# Antibody Fv designs against a Trm112 family protein

Target, a Trm112 family protein from Actinomycetes: MTTPDLGAGDAQWVRDALRCPVTRTPLREGTGPDGEPELHNTSPDEPLAYPVRNGVPVLLPDEARPLG

Starting Fv: VH: EVQLVESGGGLVQPGGSLRLSCAASGFTFRRYLMNWVRQAPGKGLEWVGEIDTKAAGDTTHYAESVKGRFTISRDDSKNSLYLQMNSLKTEDTAVYYCAREEFYVSAGGSQIPVFDPWGQGTTVTVSS VL: DIVMTQTPLSLSVTPGQPASISCKSSQSVLLSSGGTALNWVLQKPGQSPQRLIYEASTRASGVPDRFSGSGSGTDFTLKISRVEAEDVGVYYCMQLYDFPTFGQGTKLEIK

Folding the sequences together gives this model.
Amino acid sequence: MTTPDLGAGDAQWVRDALRCPVTRTPLREGTGPDGEPELHNTSPDEPLAYPVRNGVPVLLPDEARPLG
Amino acid sequence: EVQLVESGGGLVQPGGSLRLSCAASGFTFRRYLMNWVRQAPGKGLEWVGEIDTKAAGDTTHYAESVKGRFTISRDDSKNSLYLQMNSLKTEDTAVYYCAREEFYVSAGGSQIPVFDPWGQGTTVTVSS
Amino acid sequence: DIVMTQTPLSLSVTPGQPASISCKSSQSVLLSSGGTALNWVLQKPGQSPQRLIYEASTRASGVPDRFSGSGSGTDFTLKISRVEAEDVGVYYCMQLYDFPTFGQGTKLEIK
């Protein structure tokens, strides 16, 4: 079982504990149209992607891109 | 610019009802959890309740002091948040604020909730 | 409910002098996802509340660096290194670990 380490500096493995701020569903690593890293929620009803800038997820609802 | 504007306050007798509105602009309202907070004259801030996004089940929660009397709803097509207040008491006299619940990820990777922005408030006076 | 206790409830400060406000929570406000769900809010006279400090120590955009927050667990402190006239108002700590609760507020005045 992967347990997130609170306060860790590298967000790669901590991202498994993050939740979509809109749907509350888990986030998974994905890739955007330009090949850039993103976090994708797992919602069947409102699929959304969030940018990752300089290794930091931008988990703001208005920064989300619809998947789909 | 992100704005929240409350309306619908006024003078009402104990036992009466009143409906407050919060008009949102400058952001994608349907994507945000929303809160009501109140402030009695000369007193501190008191959370009233919240409503989640439709996509998260539009679940509501209330402070114990208002459960059963207040109902929070939202209309995403109108970018509006509502507070229906029934069986009003003199202790419900307050300025009522709506607040948007935002998130960010800290440098340590933590997801942190914050209230940003707050509306300007609308005044409810419950007096006989 | 998580009880937030602020001290003092009132401060009267000479301009240019420091101010310090204590906030204690009745239980830890450390989120399971990490981070401390402790925020400071300022309400200036006649205005709505505005964000000041989030996650105990991070200044909101536009907040001068004379404001600093610290603390962990249940004990938190807001400091103003050199109080200015524009700093008057009521300061609230609040937690977003669970359903939101606020401290009683600390009124800052200039003497």
């Amino acid at each position: 079982m992967t347990t997130p380490d609170l306060g860790a500096g590298d967000a790669q493995w901590v991202r498994d504990a993050l939740r979509c701020p809109v749907t509350r569903t888990p986030l998974r690593e994905g890739t955007g149209p330009d090949g850039e890293p993103e976090l994708h929620n797992t919602s069947p009803d409102e699929p959304l992607a969030y940018p990752v800038r300089n290794g930091v997820p931008v988990l703001l609802p208005d920064e989300a891109r619809p998947l789909g | 610019e992100v704005q929240l504007v409350e309306s619908g306050g006024g003078l009402v007798q104990p036992g009466g009802s009143l409906r407050l509105s919060c008009a949102a602009s400058g952001f994608t309202f349907r994507r945000y959890l929303m809160n009501w907070v109140r402030q009695a004259p000369g007193k501190g801030l008191e959370w009233v309740g919240e409503i989640d996004t439709k996509a998260a089940g539009d679940t509501t929660h209330y402070a114990e002091s208002v459960k059963g009397r207040f109902t929070i709803s939202r209309d995403d097509s109108k970018n509006s948040l509502y507070l229906q207040m029934n069986s009003l008491k003199t202790e419900d006299t307050a300025v009522y604020y709506c607040a948007r619940e935002e998130f960010y990820v800290s440098a340590g990777g933590s997801q942190i909730p914050v209230f940003d922005p707050w509306g300007q408030g609308t005044t409810v006076t419950v007096s006989s | 409910d998580i009880v937030m206790t602020q001290t003092p409830l009132s401060l009267s400060v000479t301009p240019g002098q420091p101010a310090s406000i204590s906030c204690k929570s009745s239980q830890s406000v450390l989120l399971s996802s990490g981070g401390t769900a402790l925020n400071w809010v300022l309400q200036k006279p006649g205005q709505s509340p505005q964000r000041l400090i989030y996650e105990a120590s991070t200044r909101a955009s536009g907040v001068p660096d004379r404001f600093s927050g610290s603390g962990s667990g249940t004990d938190f402190t807001l400091k103003i290194s050199r109080v200015e006239a524009e700093d008057v108002g009521v300061y609230y700590c609040m937690q977003l670990y669970d359903f939101p609760t606020f401290g009683q507020g600390t009124k800052l005045e200039i003497k």

Binder residues are marked HC (heavy chain) or LC (light chain), and unmarked residues belong to the target. Numbering runs sequentially along each chain and follows no antibody scheme. Every verdict on binding came from a prediction, as did every structure, and nothing was measured.

## The site

The starting Fv sat mostly on target loops. In CDR-H1, HC Thr28 and HC Tyr32 hydrogen-bonded to Asp62, HC Arg30 formed a salt bridge with Glu46, and HC Arg31 lay against Val22 and Pro61. In CDR-H2, HC Asp52 paired with Arg24, and HC Thr53 bonded to the Val22 backbone. CDR-H3 covered a hydrophobic surface made of Leu18, Pro21, Pro57, Leu59 and Leu60.

## The heavy-chain loops

With HC V105Y, LC L30Y and LC L31I in place, the first design was predicted to underperform the running best, then still the starting Fv. HC Val105 had touched Pro57 and Leu59, whereas tyrosine kept only Leu59, and the pose shifted. Neither LC position held a steady contact before or after. The ring may have been too bulky for this patch, though it was not tested alone.

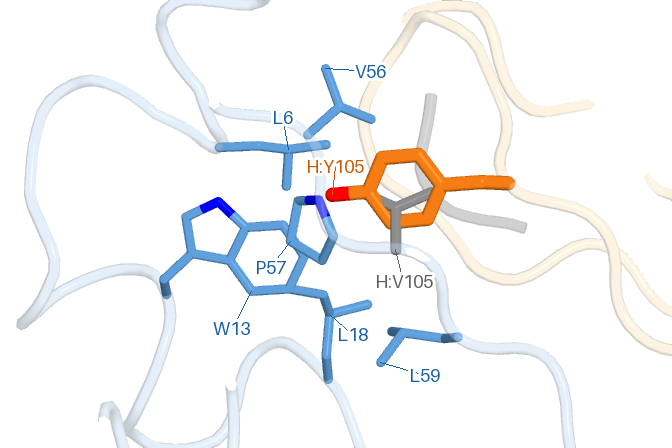
HC V105Y near target Leu18, Pro57 and Leu59, with the old side chain in gray, the new one in orange and target residues in blue. Dashes in these pictures mark polar contacts in a single prediction; the discussion ignores those that don't recur across predictions.

Swapping in HC R30Y, Y32F and Q111Y left a far weaker predicted binder. The Glu46 salt bridge went with HC Arg30, and HC Phe32 lay against Arg24, away from Pro61 and Asp62. HC Tyr111 kept the bond to the Arg19 backbone but left Leu18 and Leu59. The Fv adopted a different pose, possibly because several anchors changed at once.

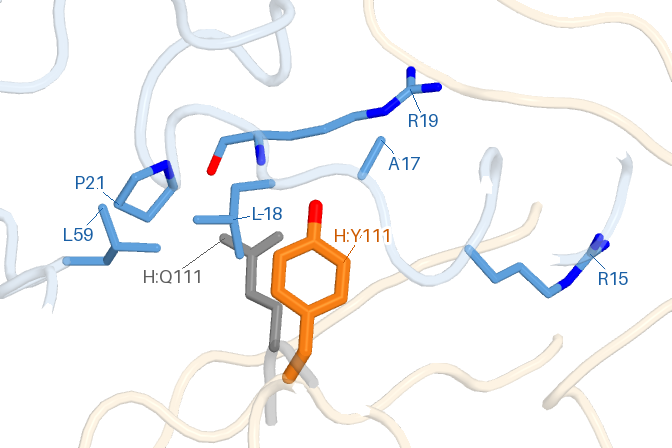
HC Q111Y beside target Leu18, Arg19 and Leu59.

HC Y32H, E102Q and Q111M made a likely better binder, and this design became the running best. HC His32 kept Pro61 but gave up Asp62, while HC Gln102 still met Leu60, now without a charge. HC Met111 traded the hydrogen bond to the Arg19 backbone for packing against that residue, and retained Leu18 and Leu59. A flexible nonpolar chain and a neutral amide plausibly suited these leucines, but the credit belonged to the mutations as a group.

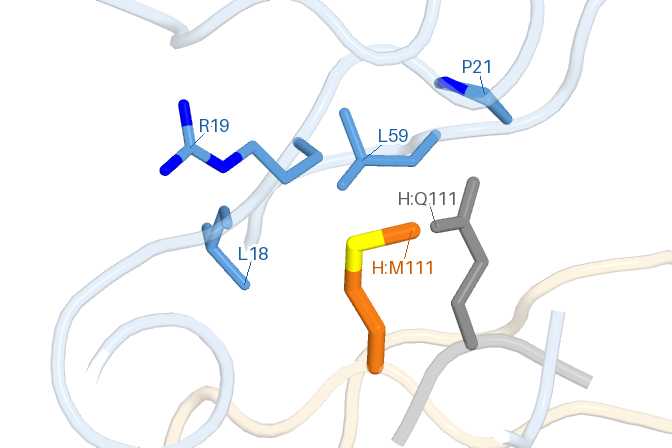
HC Q111M among target Leu18, Arg19, Pro21 and Leu59.

With HC T53A and Y104R added, the binder fell far below the running best in the prediction, and no reliable pose emerged. Alanine lacked the hydroxyl with which HC Thr53 had presumably bonded to the Val22 backbone. Arginine put a charge where HC Tyr104 had rested on Leu60. Either change could have been responsible.

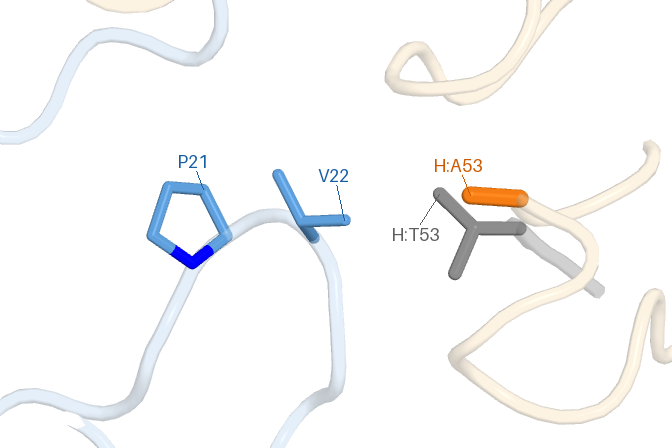
HC T53A next to target Pro21 and Val22.

## CDR-L1 and CDR-L3

Swapping in LC A37G and L96A gave a stronger predicted binder, and both mutations were carried forward. Neither original residue had steadily touched the target. In the shifted pose, LC Ala96 and HC Pro113 met Trp13, LC Ser32 hydrogen-bonded to Asp16, and HC Leu33 reached Arg24, although HC Arg31 lost its bond to the Ala64 backbone. LC Gly37 stayed out of contact. The smaller residues may have made room for the target to settle against the light chain.

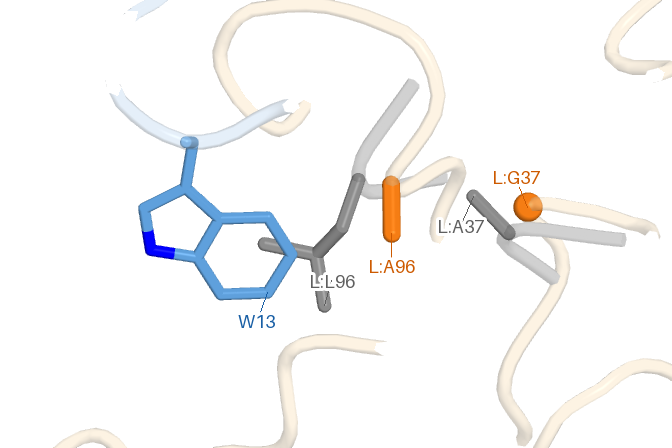
LC L96A and A37G near target Trp13, with the old binder laid onto the new pose.

LC L30M and P100F produced a design likely on par with the running best, and were not kept. LC position 30 still had no steady partner. LC Phe100 touched Arg15 where proline had touched Trp13, and as the pose shifted, HC Pro113 left Trp13 and LC Ser33 left Asp16. The new contact may have offset those losses.

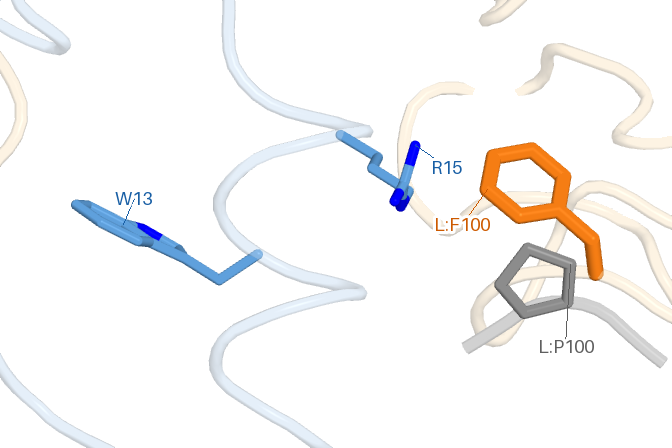
LC P100F with target Trp13 and Arg15.

## CDR-H3 and the hydrophobic surface

With HC V105L and P113N in place, the modelled binder underperformed the running best. HC Val105 had by then been touching Val56, Pro57 and Leu59, and leucine lost Val56. HC Asn113 did not replace the proline's contact with Trp13. The pose shifted too, with HC Ala55 moving from Val22 and Thr23 to Glu46. The longer side chain or the loss of proline's rigidity may have reseated the loop.

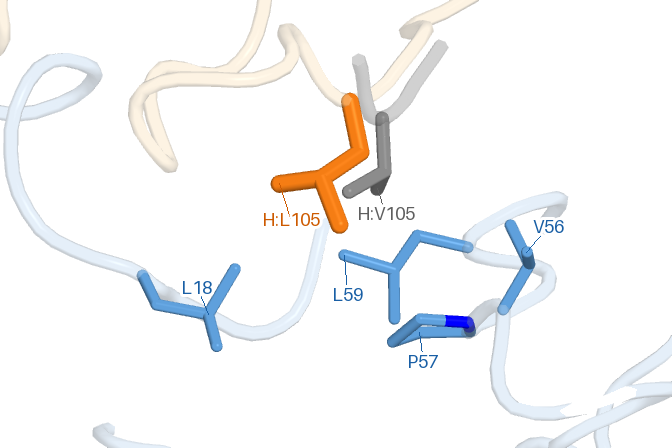
HC V105L near target Leu18, Val56, Pro57 and Leu59.

Swapping in HC V105I and LC F99Y left predicted binding far weaker. HC Ile105 kept Leu59 and reached Leu18, but lost Val56 and Pro57, while HC Gln102 came off Leu60. LC Tyr99 sat more firmly against Gln12 and Trp13 than phenylalanine had, and HC Met111 gained a backbone bond to Arg15. Those gains apparently did not make up for the disturbed hydrophobic packing.

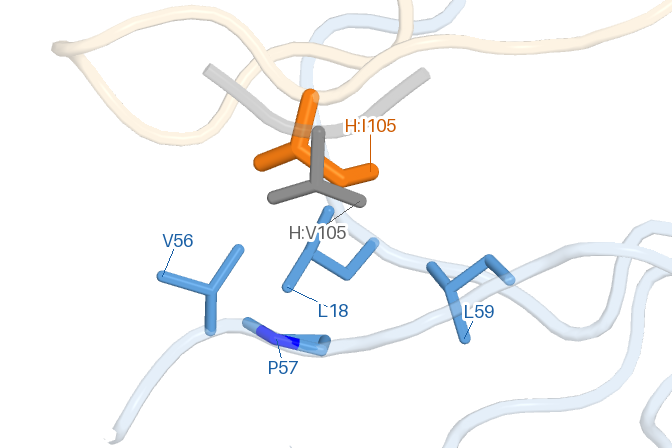
HC V105I beside target Leu18, Val56, Pro57 and Leu59.

HC Y104W and P113Y likely made a far poorer binder than the running best. HC Trp104 retained Leu60, but HC Tyr113 met Arg15 in place of Trp13. In the shifted pose, HC Gln102 lost Leu60, HC Ala55 lost Val22 and HC Leu33 lost Arg24. The larger rings may have crowded an already close-fitting loop.

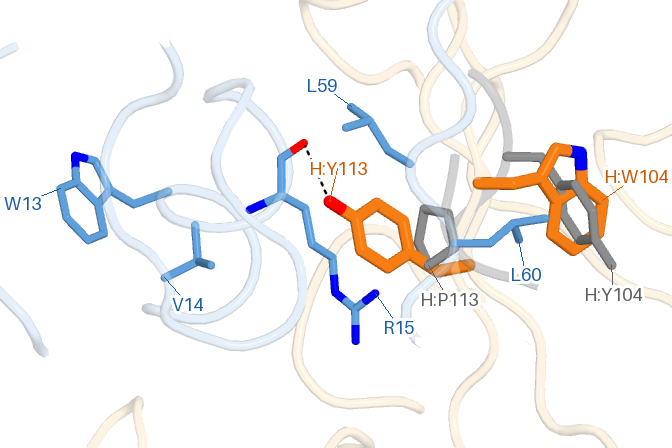
HC P113Y and Y104W with target Trp13, Arg15, Leu59 and Leu60.

## Around target Pro61, Trp13 and Asp16

With HC R31Y, HC M111I and LC S32G in place, the binder was computed to underperform the running best by a wide margin. HC Tyr31 stayed against Val22 and Pro61, but lacked the arginine's salt bridge to Glu46 and its bond to the Pro61 backbone. HC Ile111 held only Leu59, losing Leu18 and Arg19, and LC Gly32 gave up the hydrogen bonds to Asp16. The pose shifted, and with losses in so many places no single mutation could be blamed.

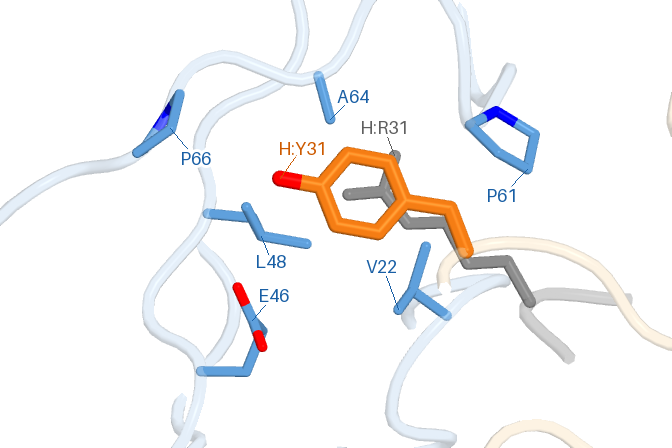
HC R31Y among target Val22, Glu46, Pro61 and Ala64.

Swapping in HC R31H and LC S32L left an about equally good predicted binder, so the running best stood. HC His31 kept Val22 and Pro61 and hydrogen-bonded to Glu46, perhaps preserving enough of the arginine's polar role. LC Leu32 only grazed Asp16, which suggested that the serine's hydrogen bonds were dispensable in this setting.

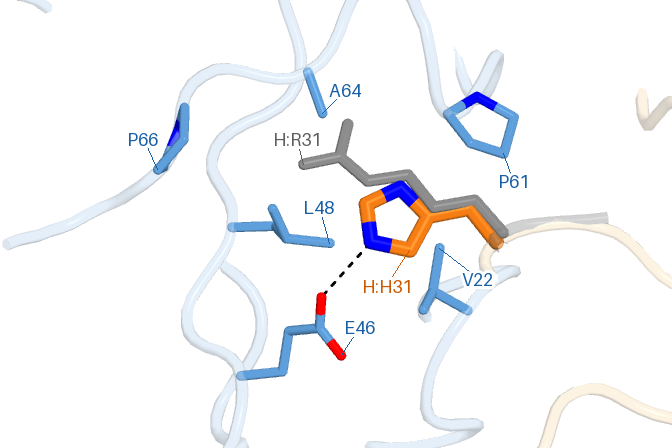
HC R31H among target Val22, Glu46, Pro61 and Ala64.

HC E101F and LC D98N gave a binder likely level with the running best, and neither was retained. HC Glu101 had lain against Trp13 and hydrogen-bonded to it, whereas phenylalanine found no steady partner. LC position 98 went from brushing Ala11, Trp13 and Val14 to brushing Pro4, Asp5 and Leu6. Neither acidic side chain appeared essential.

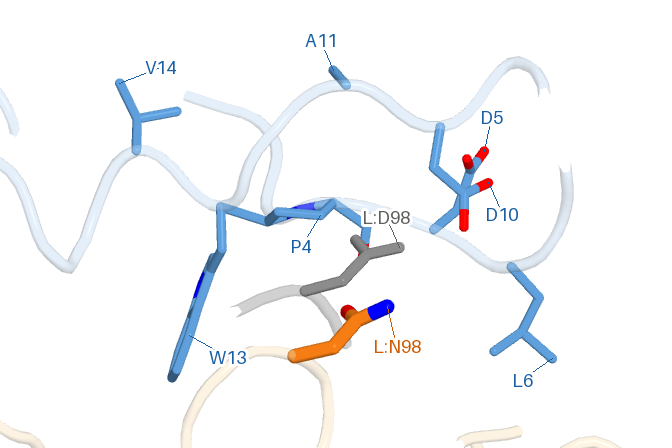
LC D98N near target Pro4, Asp5, Leu6, Ala11, Trp13 and Val14.

With HC H32Y, E101A and M111I in place, the design was predicted to fall far short of the running best. HC Tyr32 regained hydrogen bonding to Asp62, but HC Ala101 lost Trp13, and LC Ser32 and LC Ser33 lost contacts with Asp16. HC Ile111 kept Leu59 and exchanged Leu18 and Arg19 for Arg15, Asp16 and Ala17. Both designs carrying this isoleucine had lost the same contacts and fared badly. That hinted that a branched chain could not stand in for methionine, although neither design isolated it.

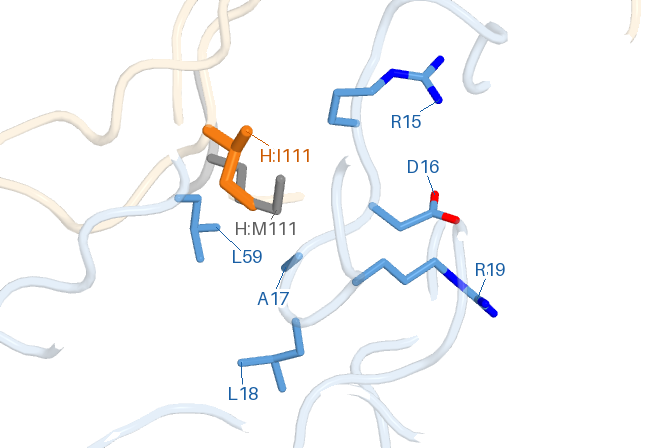
HC M111I beside target Arg15 through Arg19 and Leu59.

Swapping in HC I112V and LC S33A yielded a stronger predicted binder, which became the running best. HC position 112 had no steady contact in either form, and LC Ala33 dropped the serine's contact with Asp16, so the benefit was probably indirect. As the pose shifted, HC Met111 gained a backbone-to-backbone hydrogen bond with Asp16 and a contact with Ala17, and LC Phe99 met Arg15. These may have outweighed the contacts lost at Arg24, Val56 and Trp13.

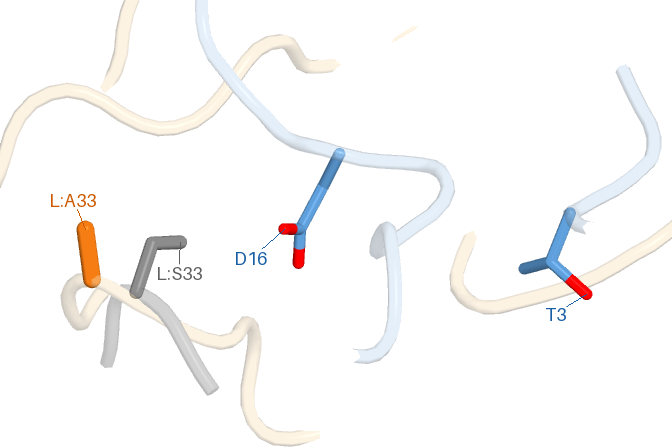
LC S33A with target Thr3 and Asp16.

HC R30H, R31I and H32W made a likely far poorer binder, which could not be placed on the target with confidence. The replaced residues had supplied the Glu46 salt bridge, a bond to the Pro61 backbone, and packing against Val22 and Pro61. Removing both arginines while adding a large ring probably disrupted that fit.

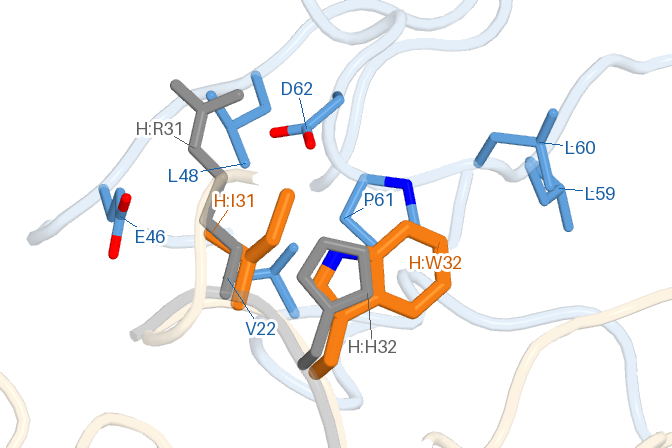
HC R31I and H32W near target Val22, Glu46, Pro61 and Asp62, with the variant laid onto the earlier design's pose.

## The whole interface

The best design overall carried HC Y32H, E102Q, Q111M and I112V with LC S33A, A37G and L96A. It was predicted to bind far better than the starting Fv, with a confidently modelled interface.

Final Fv: VH: EVQLVESGGGLVQPGGSLRLSCAASGFTFRRHLMNWVRQAPGKGLEWVGEIDTKAAGDTTHYAESVKGRFTISRDDSKNSLYLQMNSLKTEDTAVYYCAREQFYVSAGGSMVPVFDPWGQGTTVTVSS VL: DIVMTQTPLSLSVTPGQPASISCKSSQSVLLSAGGTGLNWVLQKPGQSPQRLIYEASTRASGVPDRFSGSGSGTDFTLKISRVEAEDVGVYYCMQAYDFPTFGQGTKLEIK

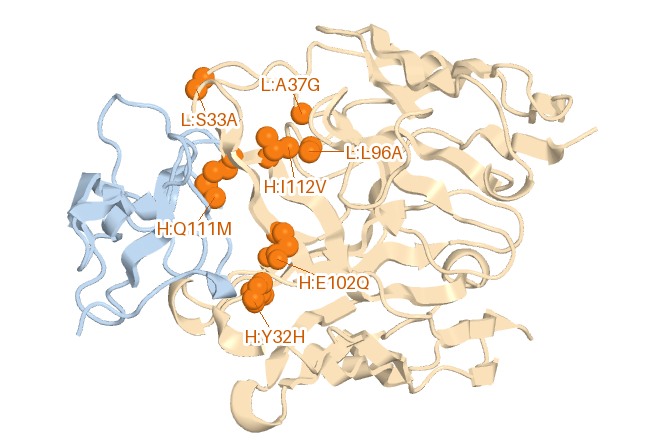
The final complex, with the target in pale blue, the binder in pale orange and side chains that differ from the start as orange spheres.

The predictions favored a CDR-H3 fitted closely to the target's hydrophobic surface. That meant aromatic HC Phe103 on Pro21 and Arg24, uncharged HC Gln102 and HC Tyr104 on Leu60, and compact HC Val105 against Leu18, Pro57 and Leu59. Flexible, nonpolar HC Met111 spanned Ala17, Leu18, Arg19 and Leu59.

Around that core they favored complementary polar groups: HC Thr28 for Asp62, basic HC Arg30 for Glu46, acidic HC Glu50 and HC Asp52 for Arg15 and Arg24, and HC Thr53 for the Val22 backbone. Of these, HC positions 28, 50 and 52 were never varied. Arginine or histidine served at HC 31, and histidine at HC 32. Small residues at LC 33, 37 and 96 accompanied better predicted binding, with the light chain finally resting against Arg15 and Asp16.

The predictions disfavored designs that enlarged HC Val105, put isoleucine or tyrosine at HC 111, or replaced HC Arg30, HC Thr53, HC Tyr104 or HC Pro113. Every design combined mutations, so these preferences for individual positions remained inferences.